# An antibody Fv against a fungal thiamine-binding domain protein

The target, a thiamine-binding protein domain-containing protein from Agaricomycetes: MEQNYDINMYLTVTLAPNSPYNKSPEALSTIHPLITHVGQVGALDDVQMLSVSKQGWAQRSEEVLASLKAAQGINRVDVQSLRQRSKRDEL

The starting Fv: VH: EVQLVQSGAEVKKPGSSVKVSCKASGYTSTHGAISWVRQAPGQGLEWMGVIFLSGVFKNYAQKFQGRVTITADESTSTAYMELSSLRSEDTAVYYCARSRPGTPRILQYWGQGTLVTVSS VL: NFMLTQPHSVSESPGKTVTISCTRSSGSIDFALVQWYQQRPGSAPTTVIYETSKRPSGVPDRFSGSIDSSSNSASLTISGLKTEDEADYYCQSSEFGVLYLVFGGGTKLTVL

In silico complex, binder last:
Amino acid sequence: MEQNYDINMYLTVTLAPNSPYNKSPEALSTIHPLITHVGQVGALDDVQMLSVSKQGWAQRSEEVLASLKAAQGINRVDVQSLRQRSKRDEL
Amino acid sequence: EVQLVQSGAEVKKPGSSVKVSCKASGYTSTHGAISWVRQAPGQGLEWMGVIFLSGVFKNYAQKFQGRVTITADESTSTAYMELSSLRSEDTAVYYCARSRPGTPRILQYWGQGTLVTVSS
Amino acid sequence: NFMLTQPHSVSESPGKTVTISCTRSSGSIDFALVQWYQQRPGSAPTTVIYETSKRPSGVPDRFSGSIDSSSNSASLTISGLKTEDEADYYCQSSEFGVLYLVFGGGTKLTVL
């Protein structure tokens, strides 16, 4: 799935081993209207990528994060940002 | 391209049940959520419920709770809606609609509709 | 649950602009996402607006969607009306926190 950091924020969620979302990861989008399920991260089937529009994130990020943290079967929520991908001075 | 093909029209007596099928085909036939929406003659659209094709997550509109059963067969990409204890006011066109991938609140593709007529 | 209220009918002449309203009775319409569906007589609905203001591929840019937070309403605007725009239009939104969809009552658009 192509990512567009100009218009979206991205999150990853790490699922518990017995999470109902393991069999139906698209259902992660039911947790909040602003959440879009993007897909599996790499080869790990317990880590899923979600997106939220930048506009929605600016207004509702605390509500989105609280909803994810309250959901059964989610062990970890990580916000992905351009700062996490910034190049280091090197070479 | 996604196509949704529903089973044919049915005529039913009051008190009986009907089961309508909705087969998804095309590029993403194994993903997404299927909602069921009905439309009585001359009336608006009425949401009945939703299921993910895995069968794990589903929800029903309160009006139909106890009378509707929505199921899915992931191996055939087919969803089913069964409505029991039929009455004349259940006469309607029944649509299935498939969500956009990852956004189940957004109905992107619609089946052709199945007319169910309930009469004595 | 909440309701979505639409006018029963609207009419306007070819080439003009029409706006169809959709008012949410409880809970905020902001970021609840609003879809709009067009239904011609005898046909299944088709999606003309999703996520409040986005158009699916193939829908002309004369169709636009917006919200007004102060009135807790969404609007579908159709400019440059054509006779083929004559149809029923439904708004749709959802509950927060649970997958539960609600349709508006529908608006019949007549193009004179």
């Amino acid at each position: 799935m192509e990512q567009n950091y100009d218009i979206n924020m991205y999150l990853t969620v790490t699922l518990a081993p017995n999470s109902p979302y393991n069999k139906s990861p698209e259902a992660l989008s039911t947790i909040h209207p602003l959440i879009t399920h993007v897909g599996q991260v790499g080869a790990l089937d317990d880590v899923q990528m979600l997106s939220v529009s930048k506009q929605g994130w600016a207004q509702r990020s605390e509500e989105v994060l609280a909803s994810l943290k309250a959901a059964q079967g989610i062990n970890r929520v990580d916000v992905q940002s351009l700062r996490q991908r910034s190049k280091r001075d090197e070479l | 391209e996604v196509q949704l093909v529903q089973s044919g029209a049915e005529v039913k007596k009051p008190g009986s049940s009907v089961k309508v099928s909705c087969k998804a085909s095309g590029y993403t036939s194994t993903h997404g959520a299927i909602s069921w929406v009905r439309q009585a003659p001359g009336q608006g659209l009425e949401w009945m419920g939703v299921i993910f094709l895995s069968g794990v997550f589903k929800n029903y509109a309160q009006k139909f709770q106890g009378r509707v059963t929505i199921t899915a067969d992931e191996s055939t990409s087919t969803a089913y809606m069964e409505l029991s204890s039929l009455r004349s006011e259940d006469t309607a066109v029944y649509y299935c609609a498939r969500s956009r991938p990852g956004t189940p609140r957004i109905l992107q593709y619609w089946g052709q509709g199945t007319l169910v007529t309930v009469s004595s | 649950n909440f309701m979505l209220t639409q006018p029963h009918s609207v009419s306007e002449s070819p080439g003009k602009t029409v706006t169809i309203s959709c008012t949410r009775s409880s809970g905020s319409i902001d970021f609840a996402l609003v879809q709009w569906y067009q239904q011609r007589p005898g046909s299944a609905p088709t999606t003309v607006i999703y996520e409040t203001s986005k158009r699916p591929s193939g829908v002309p840019d004369r169709f636009s969607g917006s919200i007004d937070s102060s009135s807790n309403s969404a609007s579908l605007t159709i400019s440059g009306l054509k006779t083929e725009d004559e149809a029923d239009y439904y708004c749709q939104s959802s509950e927060f926190g649970v997958l539960y969809l609600v349709f508006g009552g529908g608006t019949k658009l007549t193009v004179l």

All structures and binding outcomes described here were predicted by computation, and none was measured. Numbering is sequential along each chain. Binder residues are marked VH or VL, and unmarked residues belong to the target.

The site ran from a largely helical stretch, P20 to I31, through the H32 to I35 loop and into a strand bearing T36 and H37. A separate helix supplied Q59 and R60. In the starting complex, CDR-H1 and CDR-H2 faced the first helical stretch, CDR-H3 reached from S29 to H37, and the VL loops covered T30, the target loop and the region around R60.

## Trial 1: VH G32Y

VH G32, in CDR-H1, hydrogen-bonded to E26 through its backbone. The tyrosine variant, modelled with the target, was seemingly a stronger binder and became the baseline. The tyrosine made no steady target contact, but VH H31 gained contacts with H37 and V38, and VH S54 switched its hydrogen bond from S24 to E26. The benefit was probably indirect, arising from repositioned loops.

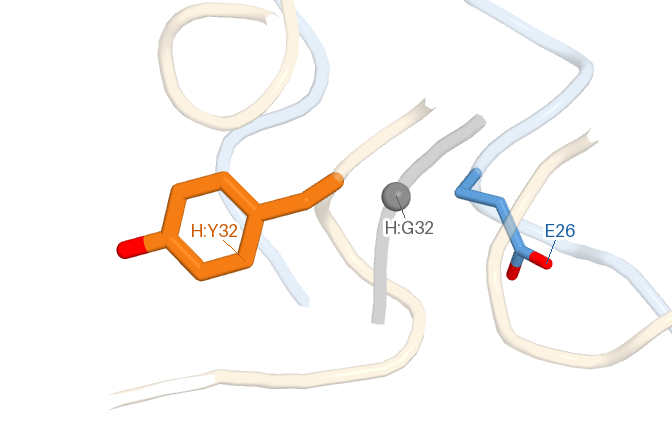
VH G32Y near E26, with the old side chain gray, the new one orange and the target blue. These views use one predicted model apiece and draw its polar contacts as dashes; the description keeps to bonds found in a majority of the models.

## Trial 2: VH S54Y

Tyrosine replaced the CDR-H2 serine that now bonded to E26. Predicted affinity declined from the baseline, and serine stayed. The tyrosine only grazed E26, while VH F52 lost A27 and VH V56 lost S24. The ring may have carried its hydroxyl too far out and displaced its neighbours.

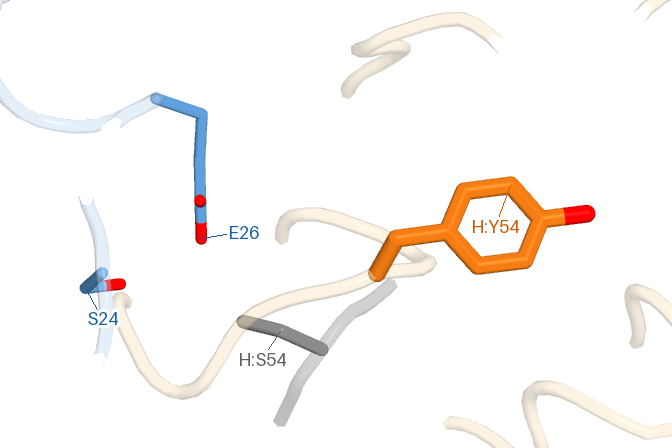
VH S54Y with target S24 and E26.

## Trial 3: VL F31Y

VL F31, in CDR-L1, lay against L34, Q55, G56, Q59 and R60. With tyrosine in its place, the binder was predicted to underperform the baseline, which stood. The ring kept only Q59 and R60, and VL F96 lost H32. Fewer contacts need not mean weaker binding, but a hydroxyl at the tip of a large ring may have been awkward to accommodate.

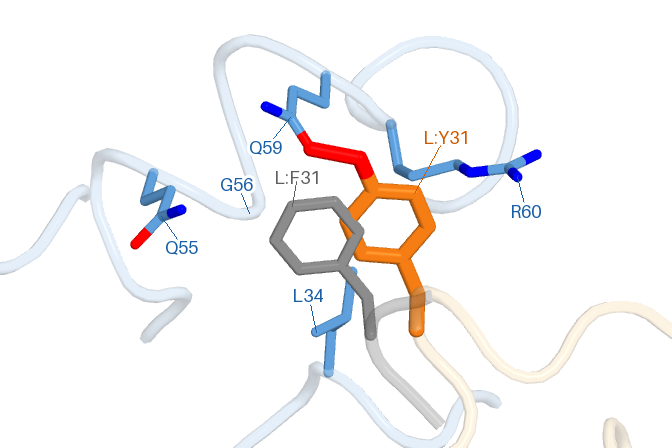
VL F31Y with target L34, Q55, G56, Q59 and R60.

## Trial 4: VL F96R

VL F96, in CDR-L3, rested on H32 and P33. Were arginine adopted, the prediction ran, the target would be held about equally tightly, so the baseline was unchanged. Arginine kept P33 and formed a salt bridge with E63, but also approached the positively charged R60. Attraction and repulsion may have roughly cancelled.

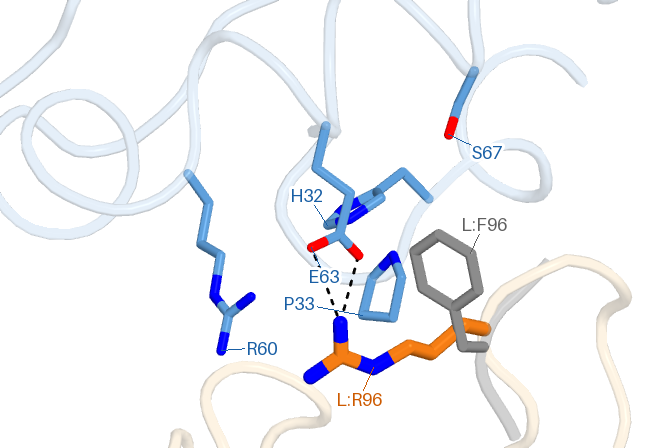
VL F96R with target H32, P33, R60, E63 and S67.

## Trial 5: VL D30G and VL G97I

VL D30, in CDR-L1, lay at the edge of R60, and VL G97, in CDR-L3, brushed T30 and I31. The modelled double variant seemed a weaker binder and was set aside. Both new residues made only marginal contact. VL F96 lost H32 and P33 while VL A32 met P33, suggesting a rearrangement that could not be assigned to either substitution.

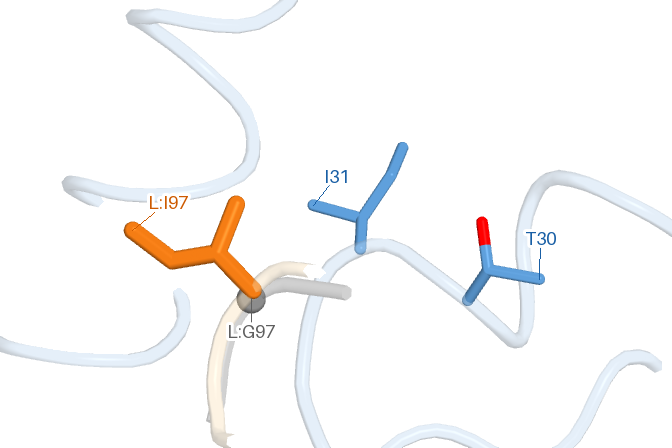
VL G97I with target T30 and I31.

## Trial 6: VL D30G

Here the aspartate bordering R60 became glycine on its own. Computed affinity fell below the baseline, and aspartate was retained. Glycine had no steady target contact, and VL F96 lost H32. A negative charge near R60 may have helped without close contact, or glycine may have loosened CDR-L1.

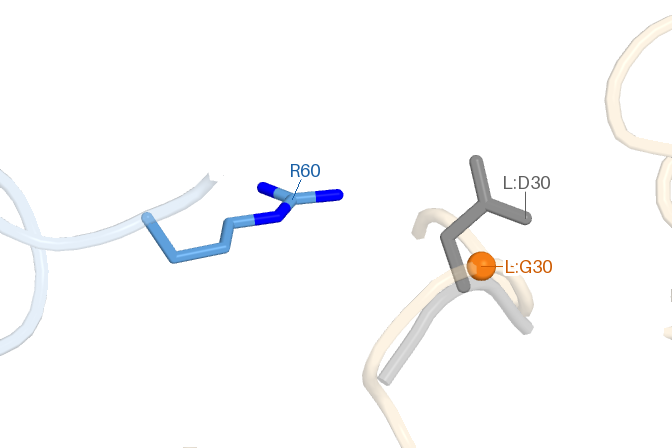
VL D30G with target R60.

## Trial 7: VH H31S

VH H31, in CDR-H1, hydrogen-bonded to H37 and leaned on V38. With serine there, the modelled binder appeared to match the baseline, which was kept. Serine merely skimmed E26 and H37, and VL F96 again lost H32. Neither the histidine's contacts nor the packing against H32 therefore seemed essential.

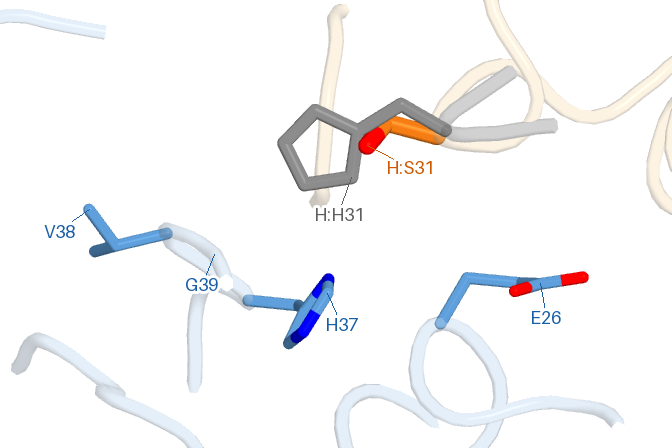
VH H31S with target E26, H37, V38 and G39.

## Trial 8: VH T30K and VH R105Y

VH T30, in CDR-H1, scarcely reached E26. VH R105, in CDR-H3, hydrogen-bonded to the backbone of target S29 and T30 and lay against T30 and P33. With lysine and tyrosine substituted, the target was expected to be held more weakly, and neither was kept.

Lysine remained peripheral. Tyrosine preserved the T30 and P33 contacts but lost the S29 bond, and packing on A27, T36 and V38 lapsed elsewhere. Arginine's ability to bridge backbone carbonyls may have mattered, although the pair did not isolate it.

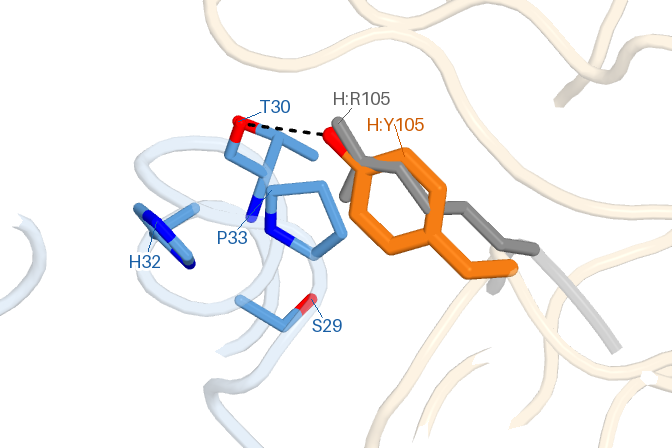
VH R105Y with target S29, T30, H32 and P33.

## Trial 9: VH S54R and VH R105K

Arginine replaced the serine bonded to E26, and lysine replaced the arginine bridging target S29 and T30. In the modelling, this variant seemed a far weaker binder, and it was dropped. It could not be placed reliably on the target, so no contacts explained the result or divided the blame.

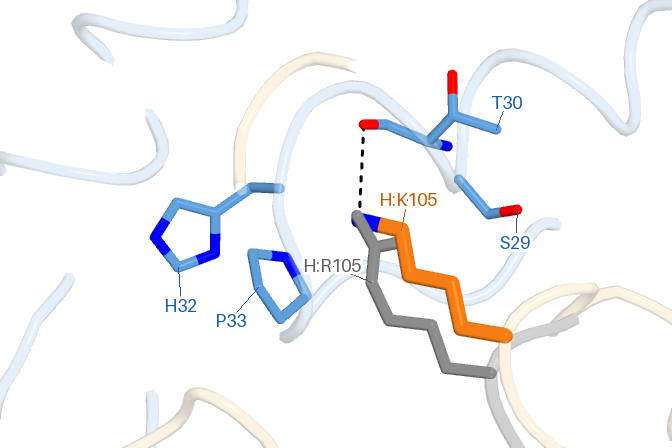
VH R105K with target S29, T30, H32 and P33.

## Trial 10: VL S28L and VL F31T

In CDR-L1, VL S28 grazed R60, while VL F31 spread across L34, Q55, G56, Q59 and R60. Predicted affinity improved with leucine and threonine, and both entered the baseline. Leucine still hardly touched R60. Threonine gave up the ring's broad coverage but packed against R60 and hydrogen-bonded to it. A small hydrogen-bond acceptor may have suited this polar patch, though neither substitution was tested alone.

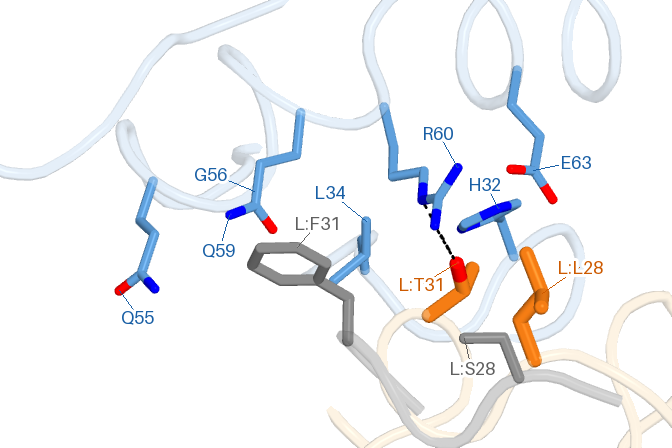
VL F31T and VL S28L with target residues including L34, Q59 and R60.

## Trial 11: VH G102N and VL G97N

VH G102, in CDR-H3, paired backbone to backbone with H37, and VL G97 lightly touched T30 and I31. With asparagine at both positions, the binder was predicted to fall far short of the baseline, and both glycines stayed. VH N102 still bonded to the H37 backbone and VL N97 reached S67, but the main-chain pairing was gone, as were VH H31's contacts with H37 and VH T103's with T36. Disruption along the strand was a plausible cause, although either substitution could have contributed.

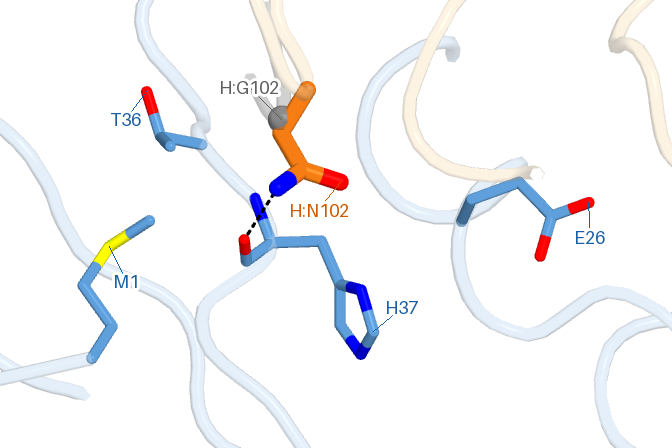
VH G102N with target M1, E26, T36 and H37.

## Trial 12: VH S54Y and VL S94L

VH S54 bonded to E26, while VL S94, in CDR-L3, sat at the margin of P33. Modelled with tyrosine and leucine at these positions, the variant seemed a much weaker binder and was discarded. No dependable binding geometry emerged. The tyrosine had already been unfavorable alone, but the leucine's share remained unknown.

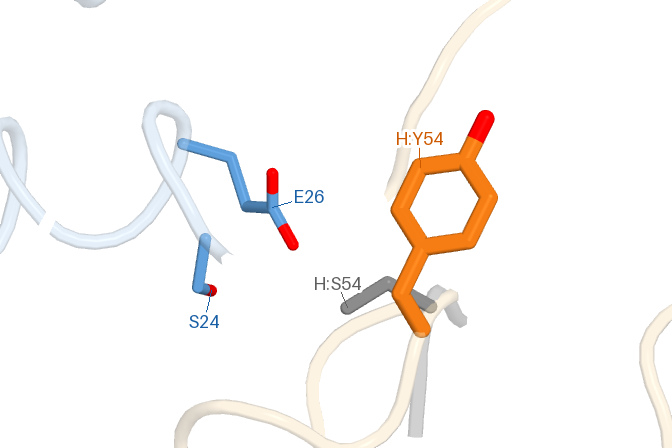
VH S54Y laid onto the earlier design's pose, with target S24 and E26.

## Trial 13: VH R105Y

The arginine spanning the backbone of target S29 and T30 now became tyrosine alone. Computed affinity dropped steeply from the baseline, and arginine was retained. Tyrosine again kept T30 and P33 but missed S29. VH contacts with T36 and H37 and the VL T31 bond to R60 were lost, despite new VL packing elsewhere. A single hydroxyl apparently could not replace the several hydrogen-bond donors of a charged guanidinium group.

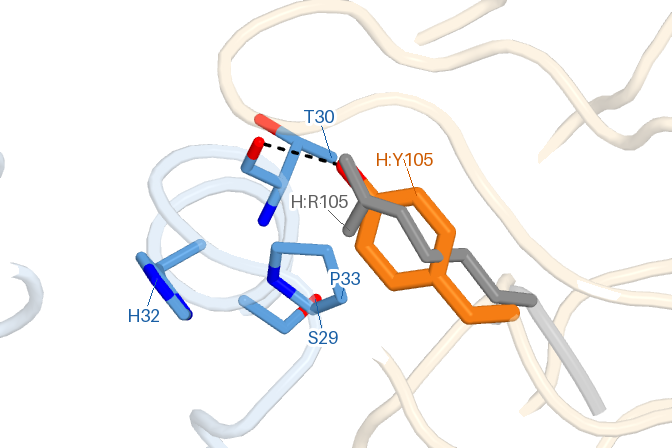
VH R105Y with target S29, T30, H32 and P33.

## Trial 14: VL L33V

VL L33, in CDR-L1, made a hydrophobic contact with target L34. Were valine adopted, the predicted hold on the target would be weaker, so leucine stayed. Valine, shorter by one carbon, scarcely reached L34. Nothing else changed in the contacts, which suggested that reach mattered here.

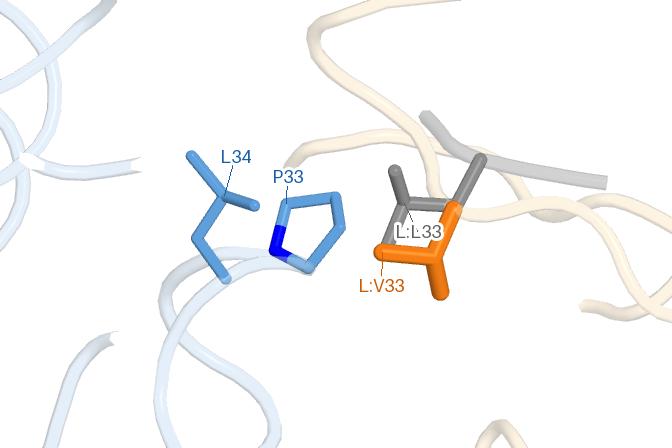
VL L33V with target P33 and L34.

## Trial 15: VH F57I and VH R105Y

VH F57, in CDR-H2, covered A27 and T30, while VH R105 held the S29 and T30 backbone. With isoleucine and tyrosine in place, the modelled binder greatly underperformed the baseline, which stood. Isoleucine met S24 and A27, tyrosine again lacked the S29 bond, and neighbouring VH residues lost packing on A27, S29 and T36. Since VH R105Y alone caused a large predicted decline, little could be inferred about isoleucine.

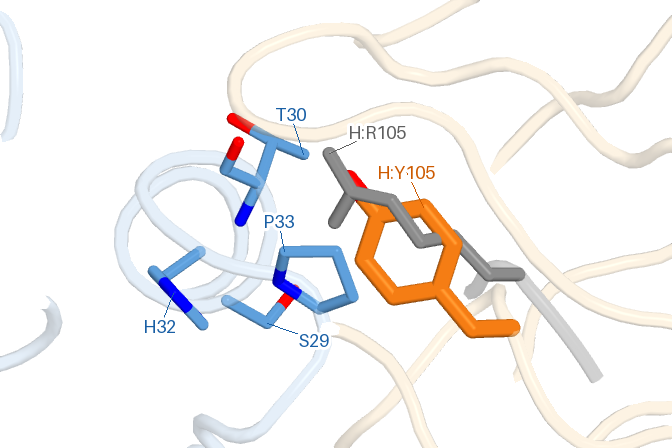
VH R105Y with target S29, T30, H32 and P33.

## Trial 16: VH T103N

VH T103, in CDR-H3, lay against T36 on the strand. The asparagine variant, modelled in the complex, seemed a weaker binder and was not kept. It gained a hydrogen bond to T36, while VH F52 lost A27. The new bond may not have repaid the lost packing and the cost of removing water from an amide.

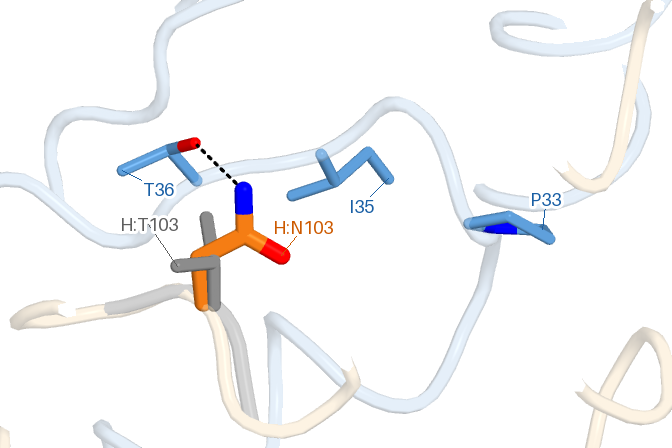
VH T103N with target P33, I35 and T36.

## Trial 17: VH T30R

Arginine replaced the CDR-H1 threonine at the fringe of E26. Predicted affinity showed no clear departure from the baseline, and threonine stayed. Arginine bonded to the K23 backbone and lay along E26. Immobilizing a long, flexible side chain may have offset these gains.

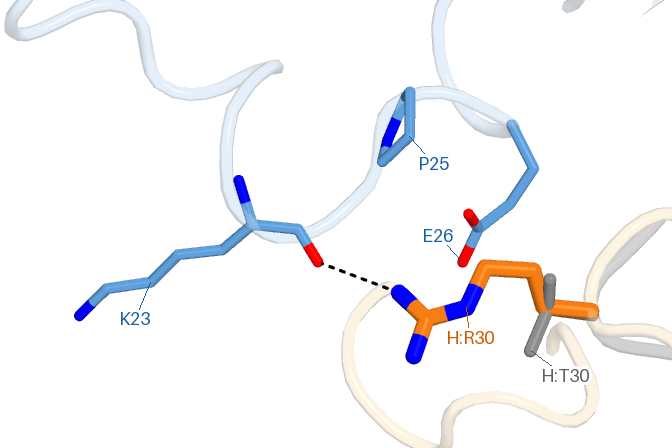
VH T30R with target K23, P25 and E26.

## Trial 18: VH P104S

VH P104, in CDR-H3, rested against S29. With serine adopted, the target was expected to be held more tightly, and the substitution was carried forward. Serine hydrogen-bonded to S29 through both backbone and side chain. VH H31 moved from H37 to the K23 backbone, and VH S54 from E26 to K23 and S24. Proline has neither an amide hydrogen nor a hydroxyl, so serine probably complemented S29 better, though the neighbouring shifts may also have helped.

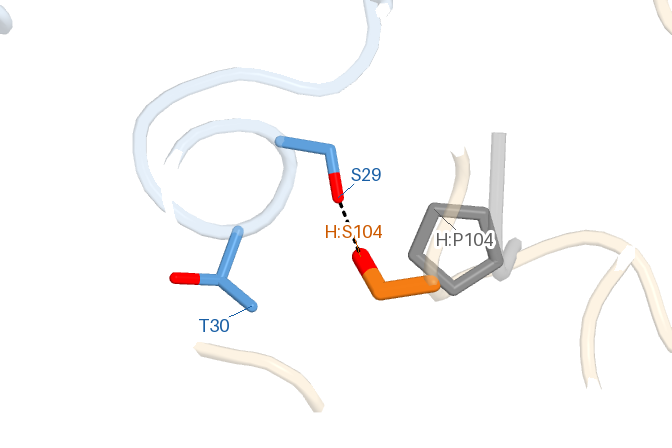
VH P104S with target S29 and T30.

## The resulting design

The best design of the series: VH: EVQLVQSGAEVKKPGSSVKVSCKASGYTSTHYAISWVRQAPGQGLEWMGVIFLSGVFKNYAQKFQGRVTITADESTSTAYMELSSLRSEDTAVYYCARSRPGTSRILQYWGQGTLVTVSS VL: NFMLTQPHSVSESPGKTVTISCTRSSGLIDTALVQWYQQRPGSAPTTVIYETSKRPSGVPDRFSGSIDSSSNSASLTISGLKTEDEADYYCQSSEFGVLYLVFGGGTKLTVL

It carried VH G32Y, VH P104S, VL S28L and VL F31T. It was predicted to bind far better than the starting Fv, and its interface was modelled with confidence.

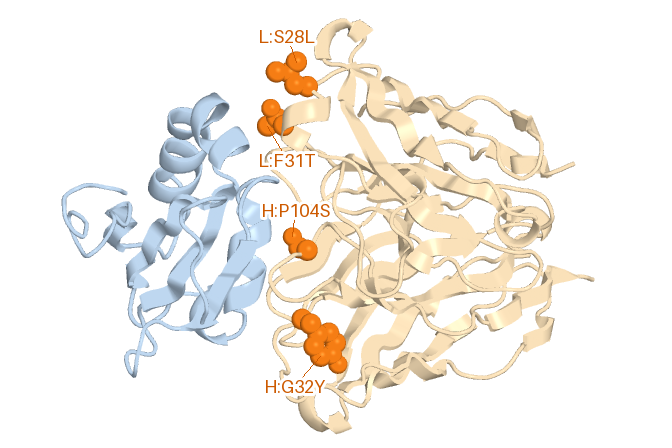
The final complex, with the target pale blue, the binder pale orange and side chains that differ from the start as orange spheres.

## What this target wants from a binder

The predictions favored a CDR-H3 that hydrogen-bonded closely to the target: glycine at VH 102 pairing with the H37 backbone, serine at VH 104 engaging S29, and arginine at VH 105 bridging the S29 and T30 backbone. Around it, the aromatic VH F52 and VH F57 covered the first helical stretch, with a small polar residue at VH 54. Leucines at VL 33 and VL 99 reached L34 and T30. Tyrosine at VH 32 seemed to help indirectly. Near R60, the predictions favored aspartate at VL 30, and threonine at VL 31 together with leucine at VL 28.

VH 30, VH 31 and VL 96 each tolerated a quite different side chain. The predictions disfavored tyrosine at VH 54, VH 105 or VL 31, a shorter side chain at VL 33, glycine at VL 30 and asparagine at VH 103. Replacing VH G102 or VL G97 also fared poorly, though only paired substitutions tested them. An added hydrogen bond was no assurance of better predicted binding, particularly where it displaced a main-chain pairing.